The surface this binder covers on CutA, a bacterial divalent-cation tolerance protein, is made of two helical stretches, a short loop and the C-terminal tail. It mixes small and hydrophobic side chains with charged ones. The binder is a nanobody, numbered sequentially along its chain rather than by an antibody scheme. Every structure and binding outcome described here is computed, and none is measured.

Target sequence: MSDVSMVFVTAGSEEEAMKIGRKLVEERLVACVNLVPGIRSVYWWKDVIQQEEEWWLIMKTKSALFGALQARIRQLHTYEVPEIVSIPIDRGLPEYLQWVLQNTVDASSGQE

Starting nanobody: EVQLVESGGGLVQAGGSLRLSCVASGIDIKNNPMAWYRQPPGNERDWVATIEGKELFYADSVKGRFTVSRDNAKNTLYLQMNSLEPEDTATYYCWDDPSPIWGQGTLVTVSS

The predicted pose of the binder on its target:
Amino acid sequence: MSDVSMVFVTAGSEEEAMKIGRKLVEERLVACVNLVPGIRSVYWWKDVIQQEEEWWLIMKTKSALFGALQARIRQLHTYEVPEIVSIPIDRGLPEYLQWVLQNTVDASSGQE
Amino acid sequence: EVQLVESGGGLVQAGGSLRLSCVASGIDIKNNPMAWYRQPPGNERDWVATIEGKELFYADSVKGRFTVSRDNAKNTLYLQMNSLEPEDTATYYCWDDPSPIWGQGTLVTVSS
């Protein structure tokens, strides 16, 4: 198990997806974001089946940052309950995983 | 029912220090990630620092100068701000997880 996770978020438009993704990279809460257009979402919401065309944000970041990342996404996102899930990366190219760690904020073990 | 009340802001000269407090009610902060954000005049709200368990994360612009901490017995989050710069001028907000409602914040003005 590496210290890096993939994080997935859906957004309702390209403009929103780019706004969220760019801000997260700027703040170094994620190392990178891939934007995937053209996903089709079908789901129950408030007792009605929704059918929408959405954007998928795929992010790589250090696993310890998930709490900070989730909170930030909730502030930036227009959805009431956005899809935010993570999957730990089991293995990866070591140089790539190190690049992810180097390009995200460091964890400190400070005084509490 | 959840309330977060920020205090401790004020006018301070560059190089000075301030300690901000955020008193929480309606939730226990010990089990949740807690964070500080700030909004400079005329700008969007930016992430400042997060505390989750024993782990501390800081935005690059404040690392080494600001320290986030909490007192679980008082249900209070703190931000110690040292070596303040005019660029730190902003309204500071604390945040806990699913509440999308920002409080009034506490204004910090750093004069040169």
């Amino acid at each position: 198990m590496s210290d890096v996770s993939m994080v997935f978020v859906t957004a309702g438009s390209e403009e929103e997806a780019m706004k969220i993704g760019r801000k997260l990279v700027e703040e170094r809460l994620v190392a990178c974001v891939n934007l995937v257009p053209g996903i089709r979402s079908v789901y129950w919401w408030k007792d009605v089946i929704q059918q929408e065309e959405e954007w998928w944000l795929i992010m790589k970041t250090k696993s310890a940052l998930f709490g900070a990342l989730q909170a930030r996404i909730r502030q930036l996102h227009t959805y009431e309950v956005p899809e935010i899930v993570s999957i730990p990366i089991d293995r990866g190219l070591p140089e790539y995983l190190q690049w992810v760690l180097q390009n995200t904020v460091d964890a400190s073990s400070g005084q509490e | 029912e959840v309330q977060l009340v920020e205090s401790g802001g004020g006018l301070v000269q560059a190089g000075g220090s301030l300690r901000l407090s955020c008193v929480a009610s309606g939730i226990d902060i010990k089990n949740n990630p807690m964070a500080w954000y700030r909004q400079p005049p005329g700008n969007e709200r930016d992430w400042v620092a997060t505390i989750e368990g024993k782990e501390l994360f800081y935005a690059d612009s404040v690392k080494g100068r600001f320290t986030v901490s909490r007192d679980n017995a008082k249900n209070t989050l703190y931000l110690q701000m040292n070596s303040l710069e005019p660029e730190d001028t902003a309204t500071y907000y604390c945040w806990d997880d699913p509440s999308p409602i920002w409080g009034q914040g506490t204004l910090v003005t750093v004069s040169s």

At the outset, the nanobody's framework supplies much of the contact. Its Trp47 rests on target Glu27, Leu29 and Val105, while its Tyr37, Trp95 and Trp102 gather around target Gln75. Binder Glu44 and Asp46 form salt bridges with target Lys23, and binder Asp60 forms one with target Arg28. CDR2 runs along the tail. This design is the first lead.

## Round 1: positions 56 and 57

What happens with isoleucine in place of Leu56 and tyrosine in place of Phe57, both in CDR2? Predicted binding is reduced.

Binder Phe57 lies against target Ala64, Leu65 and Val105 through Ala107. Tyrosine keeps most of this but trades packing on Ala64 for a hydrogen bond to its backbone. Ile56 keeps the main-chain hydrogen bond with target Ser108 but no longer packs on it. A hydroxyl may suit this largely nonpolar patch poorly, though either substitution could be responsible.

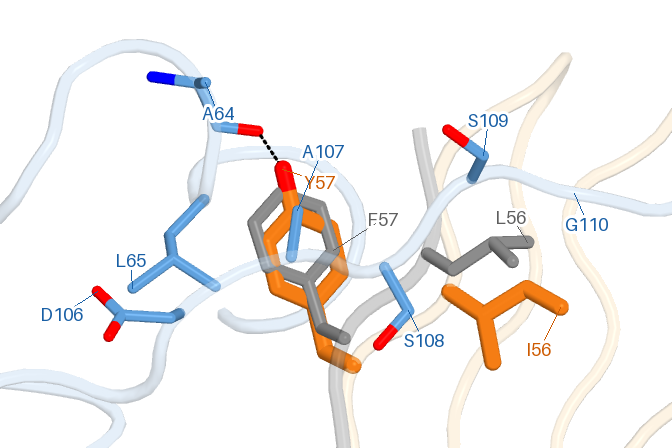
Tyrosine at 57 and isoleucine at 56 near target Ala64, Leu65 and Ser108, with old side chains gray, new ones orange and target residues blue. Each close-up shows one of several predicted models, with close polar atoms joined by dashes; a bond that most other predictions lack is treated as absent in the text.

## Round 2: positions 55 and 56

How does CDR2 fare with leucine in place of Glu55 and isoleucine in place of Leu56? The variant is a better predicted binder and becomes the current lead.

Glu55 only grazes the target, whereas leucine packs on target Ala107, plausibly a better match for that methyl group than a carboxylate. Ile56 holds the main-chain bond to target Ser108 and the contact with Gly110. Elsewhere, binder Asp97 gains contact with target Ala71, and binder Lys63 loses its salt bridge to target Asp106.

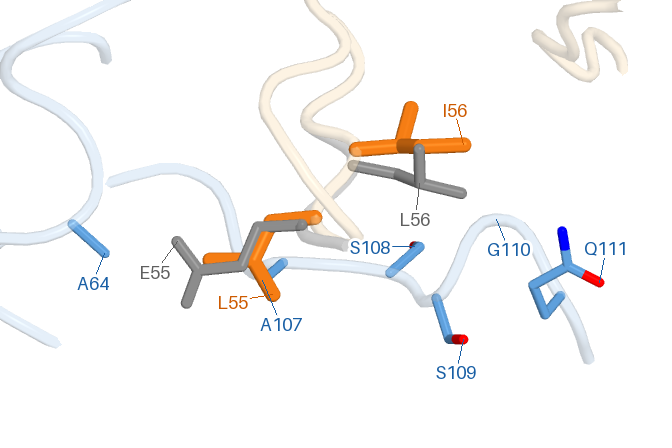
Leucine at 55 and isoleucine at 56 beside target Ala64 and Ala107 through Gln111.

## Round 3: positions 55 and 56

What follows from asparagine in place of Leu55 and leucine in place of Ile56? Predicted binding is far weaker.

Asn55 gives up the packing on target Ala107, while Leu56 spreads across target Ser108, Ser109 and Gly110. Losing a nonpolar contact at 55 may contribute, but these small shifts do not fully explain so large a drop.

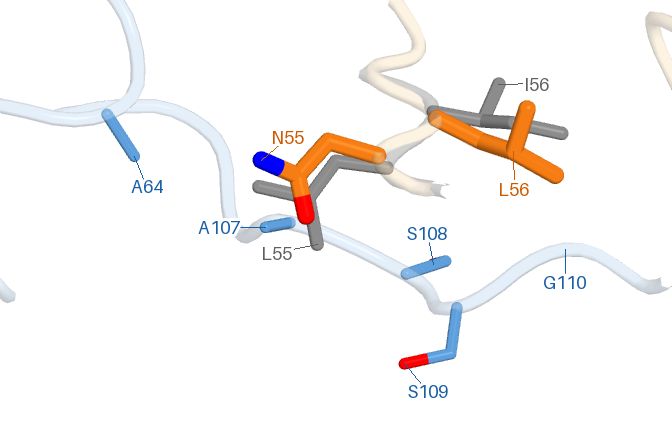
Asparagine at 55 and leucine at 56 near target Ala107, Ser108, Ser109 and Gly110.

## Round 4: positions 57 and 97

What is the effect of threonine in place of Phe57 and, in CDR3, glutamate in place of Asp97? The pair underperforms badly in silico.

No reliable pose emerges, so only the old contacts offer clues. Threonine is probably too short to cover the patch under the phenyl ring. Binder Asp97 hydrogen-bonds to target Gln70 and touches Ala71, an arrangement that a longer side chain could upset.

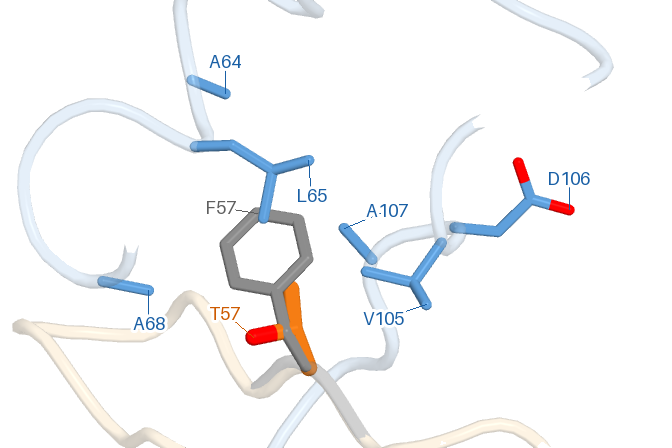
Threonine at 57, laid onto the earlier design's pose, with target Ala64, Leu65, Ala68 and Val105 through Ala107.

## Round 5: positions 31 and 33

How does CDR1 respond to aspartate in place of Asn31 and leucine in place of Pro33? Predicted binding is improved, and both substitutions join the current lead.

Neither original residue touches the target consistently, and Asp31 does not either. Leu33, however, settles on target Gly67, where the absence of a side chain exposes the helix to close packing. Binder Pro100 also gains contact with target Arg74, while binder Asp97 leaves target Ala71. Leucine is the likelier contributor, though it is not tested alone.

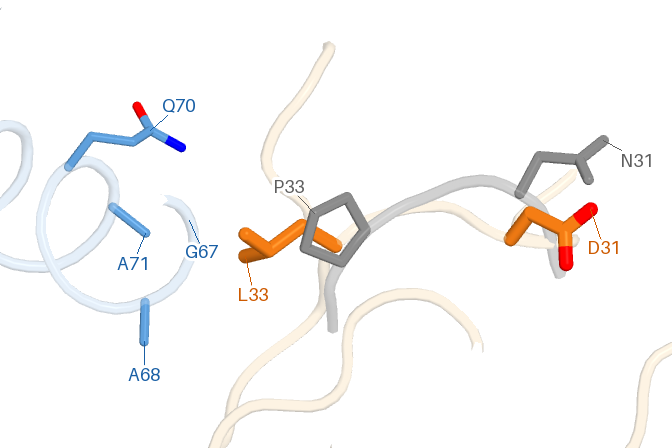
Leucine at 33 and aspartate at 31, shown with target Gly67, Ala68, Gln70 and Ala71.

## Round 6: positions 55 and 100

What comes of isoleucine in place of Leu55 and asparagine in place of CDR3's Pro100? Predicted binding is essentially unchanged, so the current lead stays.

In this lead Leu55 only brushes the target, as does isoleucine. Asn100 loses most of proline's contact with target Arg74, while binder Trp95 picks up target Ala71. The proline contact seems either dispensable or readily offset.

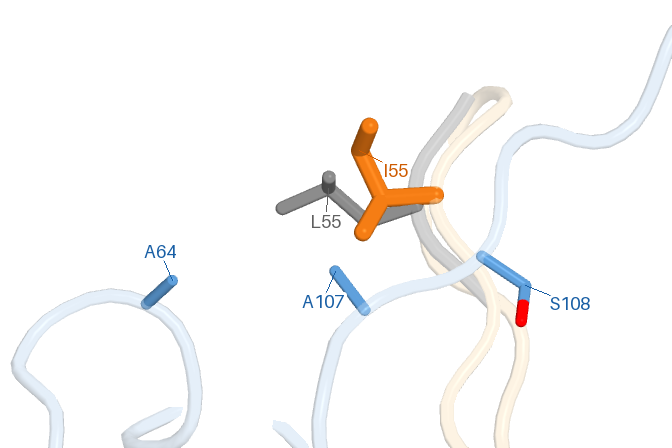
Isoleucine at 55 near target Ala64, Ala107 and Ser108.

## Round 7: positions 33 and 58

What do phenylalanine in place of Leu33 and tryptophan in place of CDR2's Tyr58 do? The variant scores far below the current lead in silico.

Phe33 extends from target Gly67 to Ala68 and Ala71, and Trp58 hydrogen-bonds to target Ser108, on which tyrosine packs. Binder Lys63 regains its salt bridge, while binder Pro100 comes off target Arg74. The contacts do not explain the loss, although the larger rings may strain the fit.

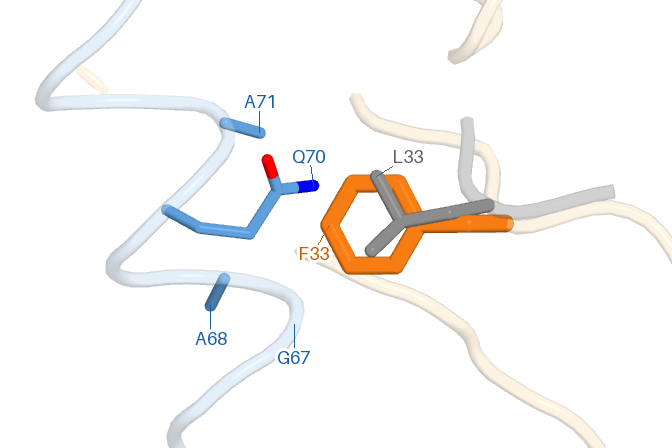
Phenylalanine at 33 with target Gly67, Ala68, Gln70 and Ala71.

## Round 8: positions 55 and 56

How does the design do with isoleucine in place of Leu55 and lysine in place of Ile56? It scores about level with the current lead in silico and is not carried forward.

Ile55 again makes only glancing contact. Lys56 preserves the main-chain bond with target Ser108 and packs on Ser108 and Gly110. That bond needs no particular side chain, which may be why a charged residue is tolerated here.

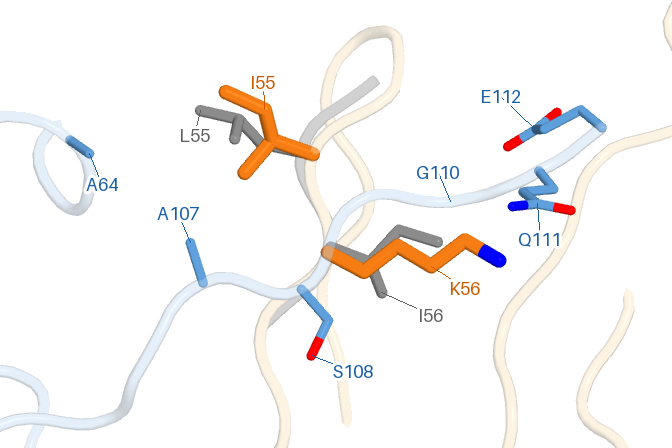
Lysine at 56 and isoleucine at 55 near target Ala107, Ser108, Gly110 and Glu112.

## Round 9: positions 33 and 50

What results from arginine in place of Leu33 and asparagine in place of CDR2's Thr50? This is a much poorer predicted binder.

The complex has no trustworthy pose. In the current lead, binder Leu33 and Thr50 sit on target Gly67 and Ala68. These small neighbours offer no side-chain partner for a charge or an amide, so either substitution could disturb the fit.

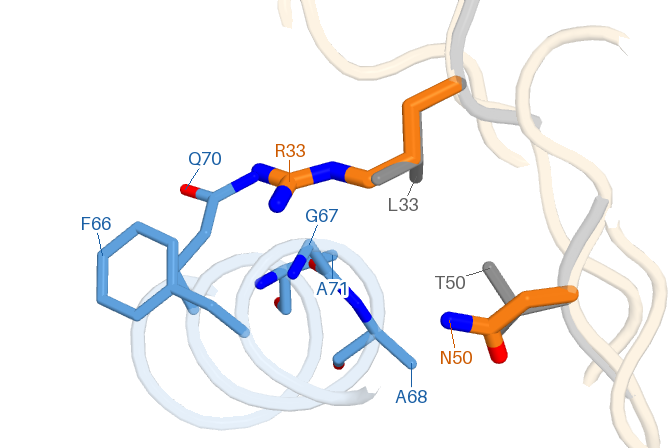
Arginine at 33 and asparagine at 50, laid onto the earlier design's pose, near target Gly67, Ala68 and Ala71.

## Round 10: positions 57 and 58

What happens given methionine in place of Phe57 and threonine in place of Tyr58? Predicted binding holds about steady, and the current lead is kept.

Met57 retains target Leu65 and Ala107 and adds Ala68, but lets go of Ala64, Val105 and Asp106. Thr58 loses the packing on target Ser108. Meanwhile binder Leu55 closes in on target Ala64, Ala107 and Ser108. A flexible hydrophobic side chain can apparently stand in for the phenyl ring, perhaps with this neighbour's help.

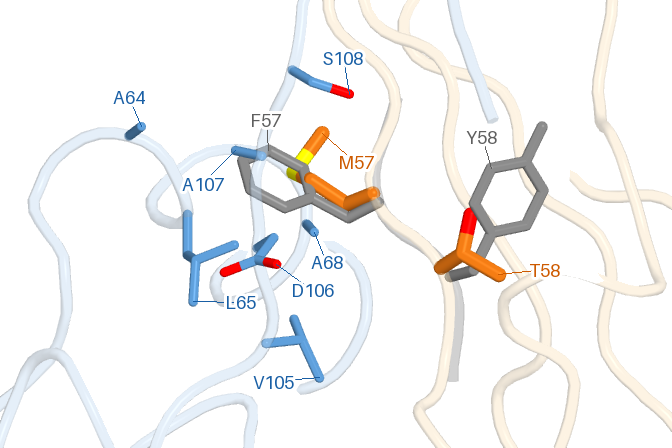
Methionine at 57 and threonine at 58 among target Leu65, Ala68 and Val105 through Ser108.

## Round 11: positions 50 and 97

What is the result of leucine in place of Thr50 and serine in place of Asp97? Predicted binding is sharply reduced.

No dependable pose is found. In the current lead, binder Asp97 hydrogen-bonds to target Gln70 and holds target Arg74 by a salt bridge and a backbone hydrogen bond. Serine cannot supply the charge, and leucine may be too bulky against target Ala68. Their effects cannot be separated.

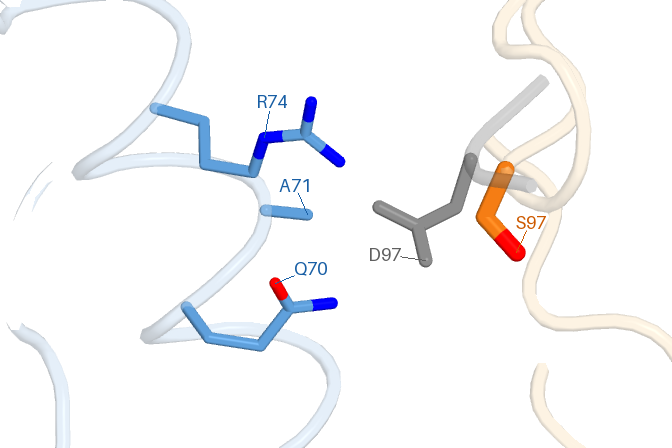
Serine at 97 with target Gln70, Ala71 and Arg74.

## Round 12: positions 56 and 97

How do leucine in place of Ile56 and glutamine in place of Asp97 perform? Together they underperform the current lead in silico.

Gln97 keeps the hydrogen bond to target Gln70 but loses its links to Arg74. Leu56 covers target Ser108 through Gly110, while binder Tyr58 slips off Ser108. The missing salt bridge is a plausible cause, since a neutral amide cannot balance arginine's charge.

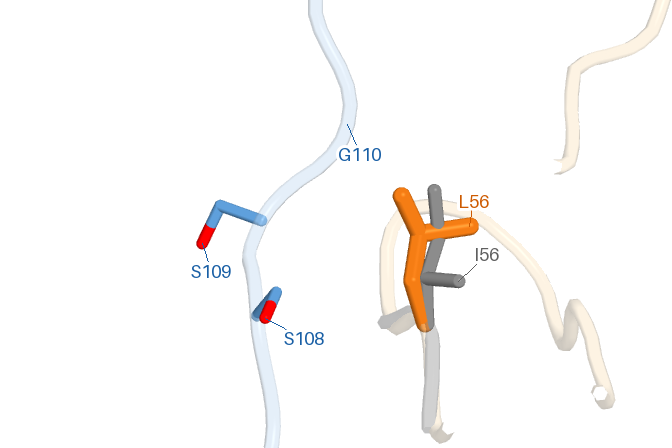
Leucine at 56 beside target Ser108, Ser109 and Gly110.

## Round 13: positions 33 and 55

What follows with arginine in place of Leu33 and tyrosine in place of Leu55? The variant falls far below the current lead in predicted binding.

Its placement on the target is uncertain. Leu55 has little contact to lose, though tyrosine could crowd target Ala64 and Ala107. Arginine at 33 also accompanies the lost pose in round 9, which casts suspicion on a long, charged side chain over target Gly67.

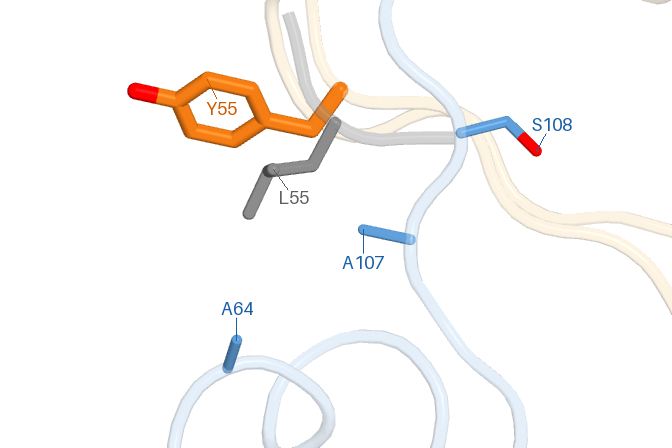
Tyrosine at 55, laid onto the earlier design's pose, near target Ala64, Ala107 and Ser108.

## Round 14: positions 52 and 98

What do aspartate in place of Glu52 in CDR2 and asparagine in place of Pro98 in CDR3 bring? Predicted binding is stronger, making this the current lead.

Either acid at 52 merely skims target Gly67, and neither residue at 98 makes lasting contact, so direct contacts do not explain the gain. Binder Asp97 does regain its packing on target Ala71, which suggests that replacing the adjacent proline may let CDR3 settle differently.

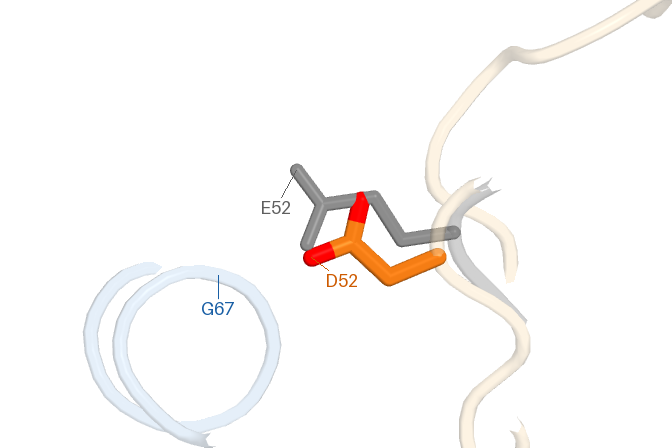
Aspartate at 52 near target Gly67.

## Round 15: positions 32 and 56

What changes with aspartate in place of CDR1's Asn32 and leucine in place of Ile56? Predicted binding is much the same, and the current lead remains.

Position 32 has no steady target contact either way. Leu56 keeps the main-chain bond and packs on target Ser108 and Gly110, while binder Tyr58 leaves Ser108 and binder Lys63 pairs with target Asp106. Leucine's apparent tolerance here points toward its partner substitutions as the causes in rounds 3 and 12.

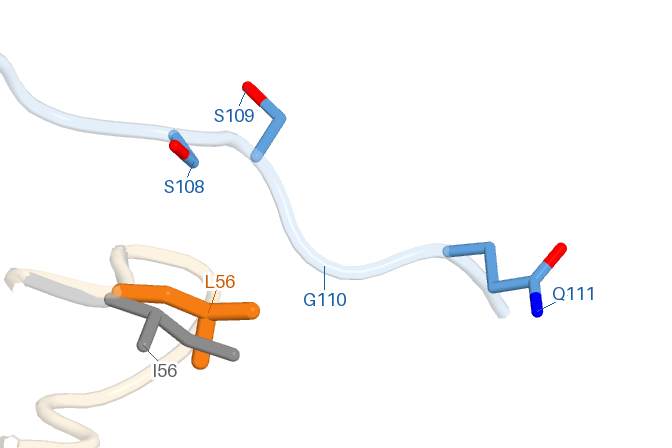
Leucine at 56 alongside target Ser108 through Gln111.

## Round 16: positions 33 and 52

What is the outcome of tyrosine in place of Leu33 and arginine in place of Asp52? The pair makes a far poorer predicted binder.

No convincing pose results. Both binder positions lie near target Gly67, so added bulk may crowd the helix, and the charge reversal at 52 could also matter.

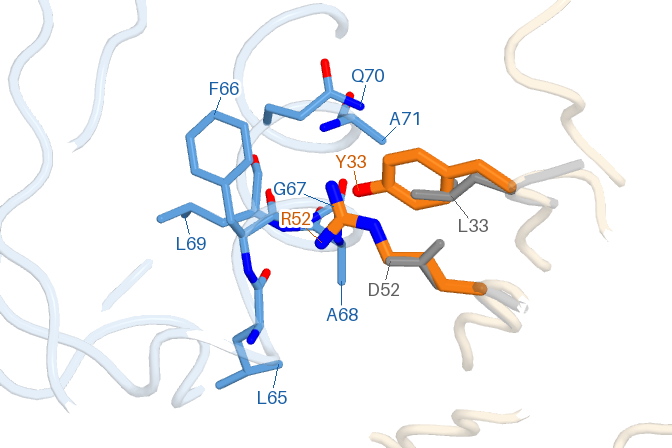
Tyrosine at 33 and arginine at 52, laid onto the earlier design's pose, by target Leu65 through Ala71.

## What the predictions favor

The best design overall comes from round 14. It carries Asp31, Leu33, Asp52, Leu55, Ile56 and Asn98, is a far better predicted binder than the start, and has a confidently modelled interface.

Final nanobody: EVQLVESGGGLVQAGGSLRLSCVASGIDIKDNLMAWYRQPPGNERDWVATIDGKLIFYADSVKGRFTVSRDNAKNTLYLQMNSLEPEDTATYYCWDDNSPIWGQGTLVTVSS

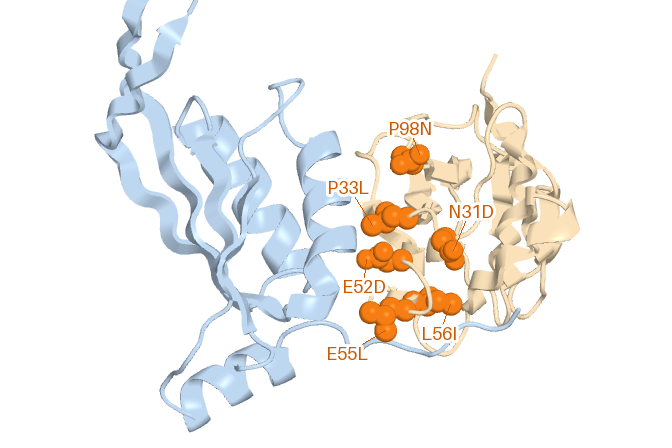
The whole final complex, with the target pale blue, the binder pale orange and side chains that differ from the start as orange spheres.

The binder's framework residues Tyr37, Asp46, Trp47, Asp60, Trp95 and Trp102 provide aromatic packing and salt bridges in both the starting and final designs, though no round tests them.

Among the binder positions varied, the predictions favor leucine at 33 over target Gly67, threonine at 50 against target Ala68, and a sizeable hydrophobic residue at 57, phenylalanine or methionine, against target Leu65 and Ala107. At 97 they favor aspartate, which engages target Gln70 and Arg74. Binder position 55 does well with leucine or isoleucine, while 56 bonds through its main chain and accepts varied side chains. Binder Asp31, Asp52 and Asn98 accompany predicted gains without a clear contact role.

The predictions argue against aromatic residues or arginine at binder position 33, tyrosine or threonine at 57, asparagine or tyrosine at 55, arginine at 52, and the replacements tried for Thr50 and Asp97. Since every substitution is tested with a partner, each of these preferences remains an inference.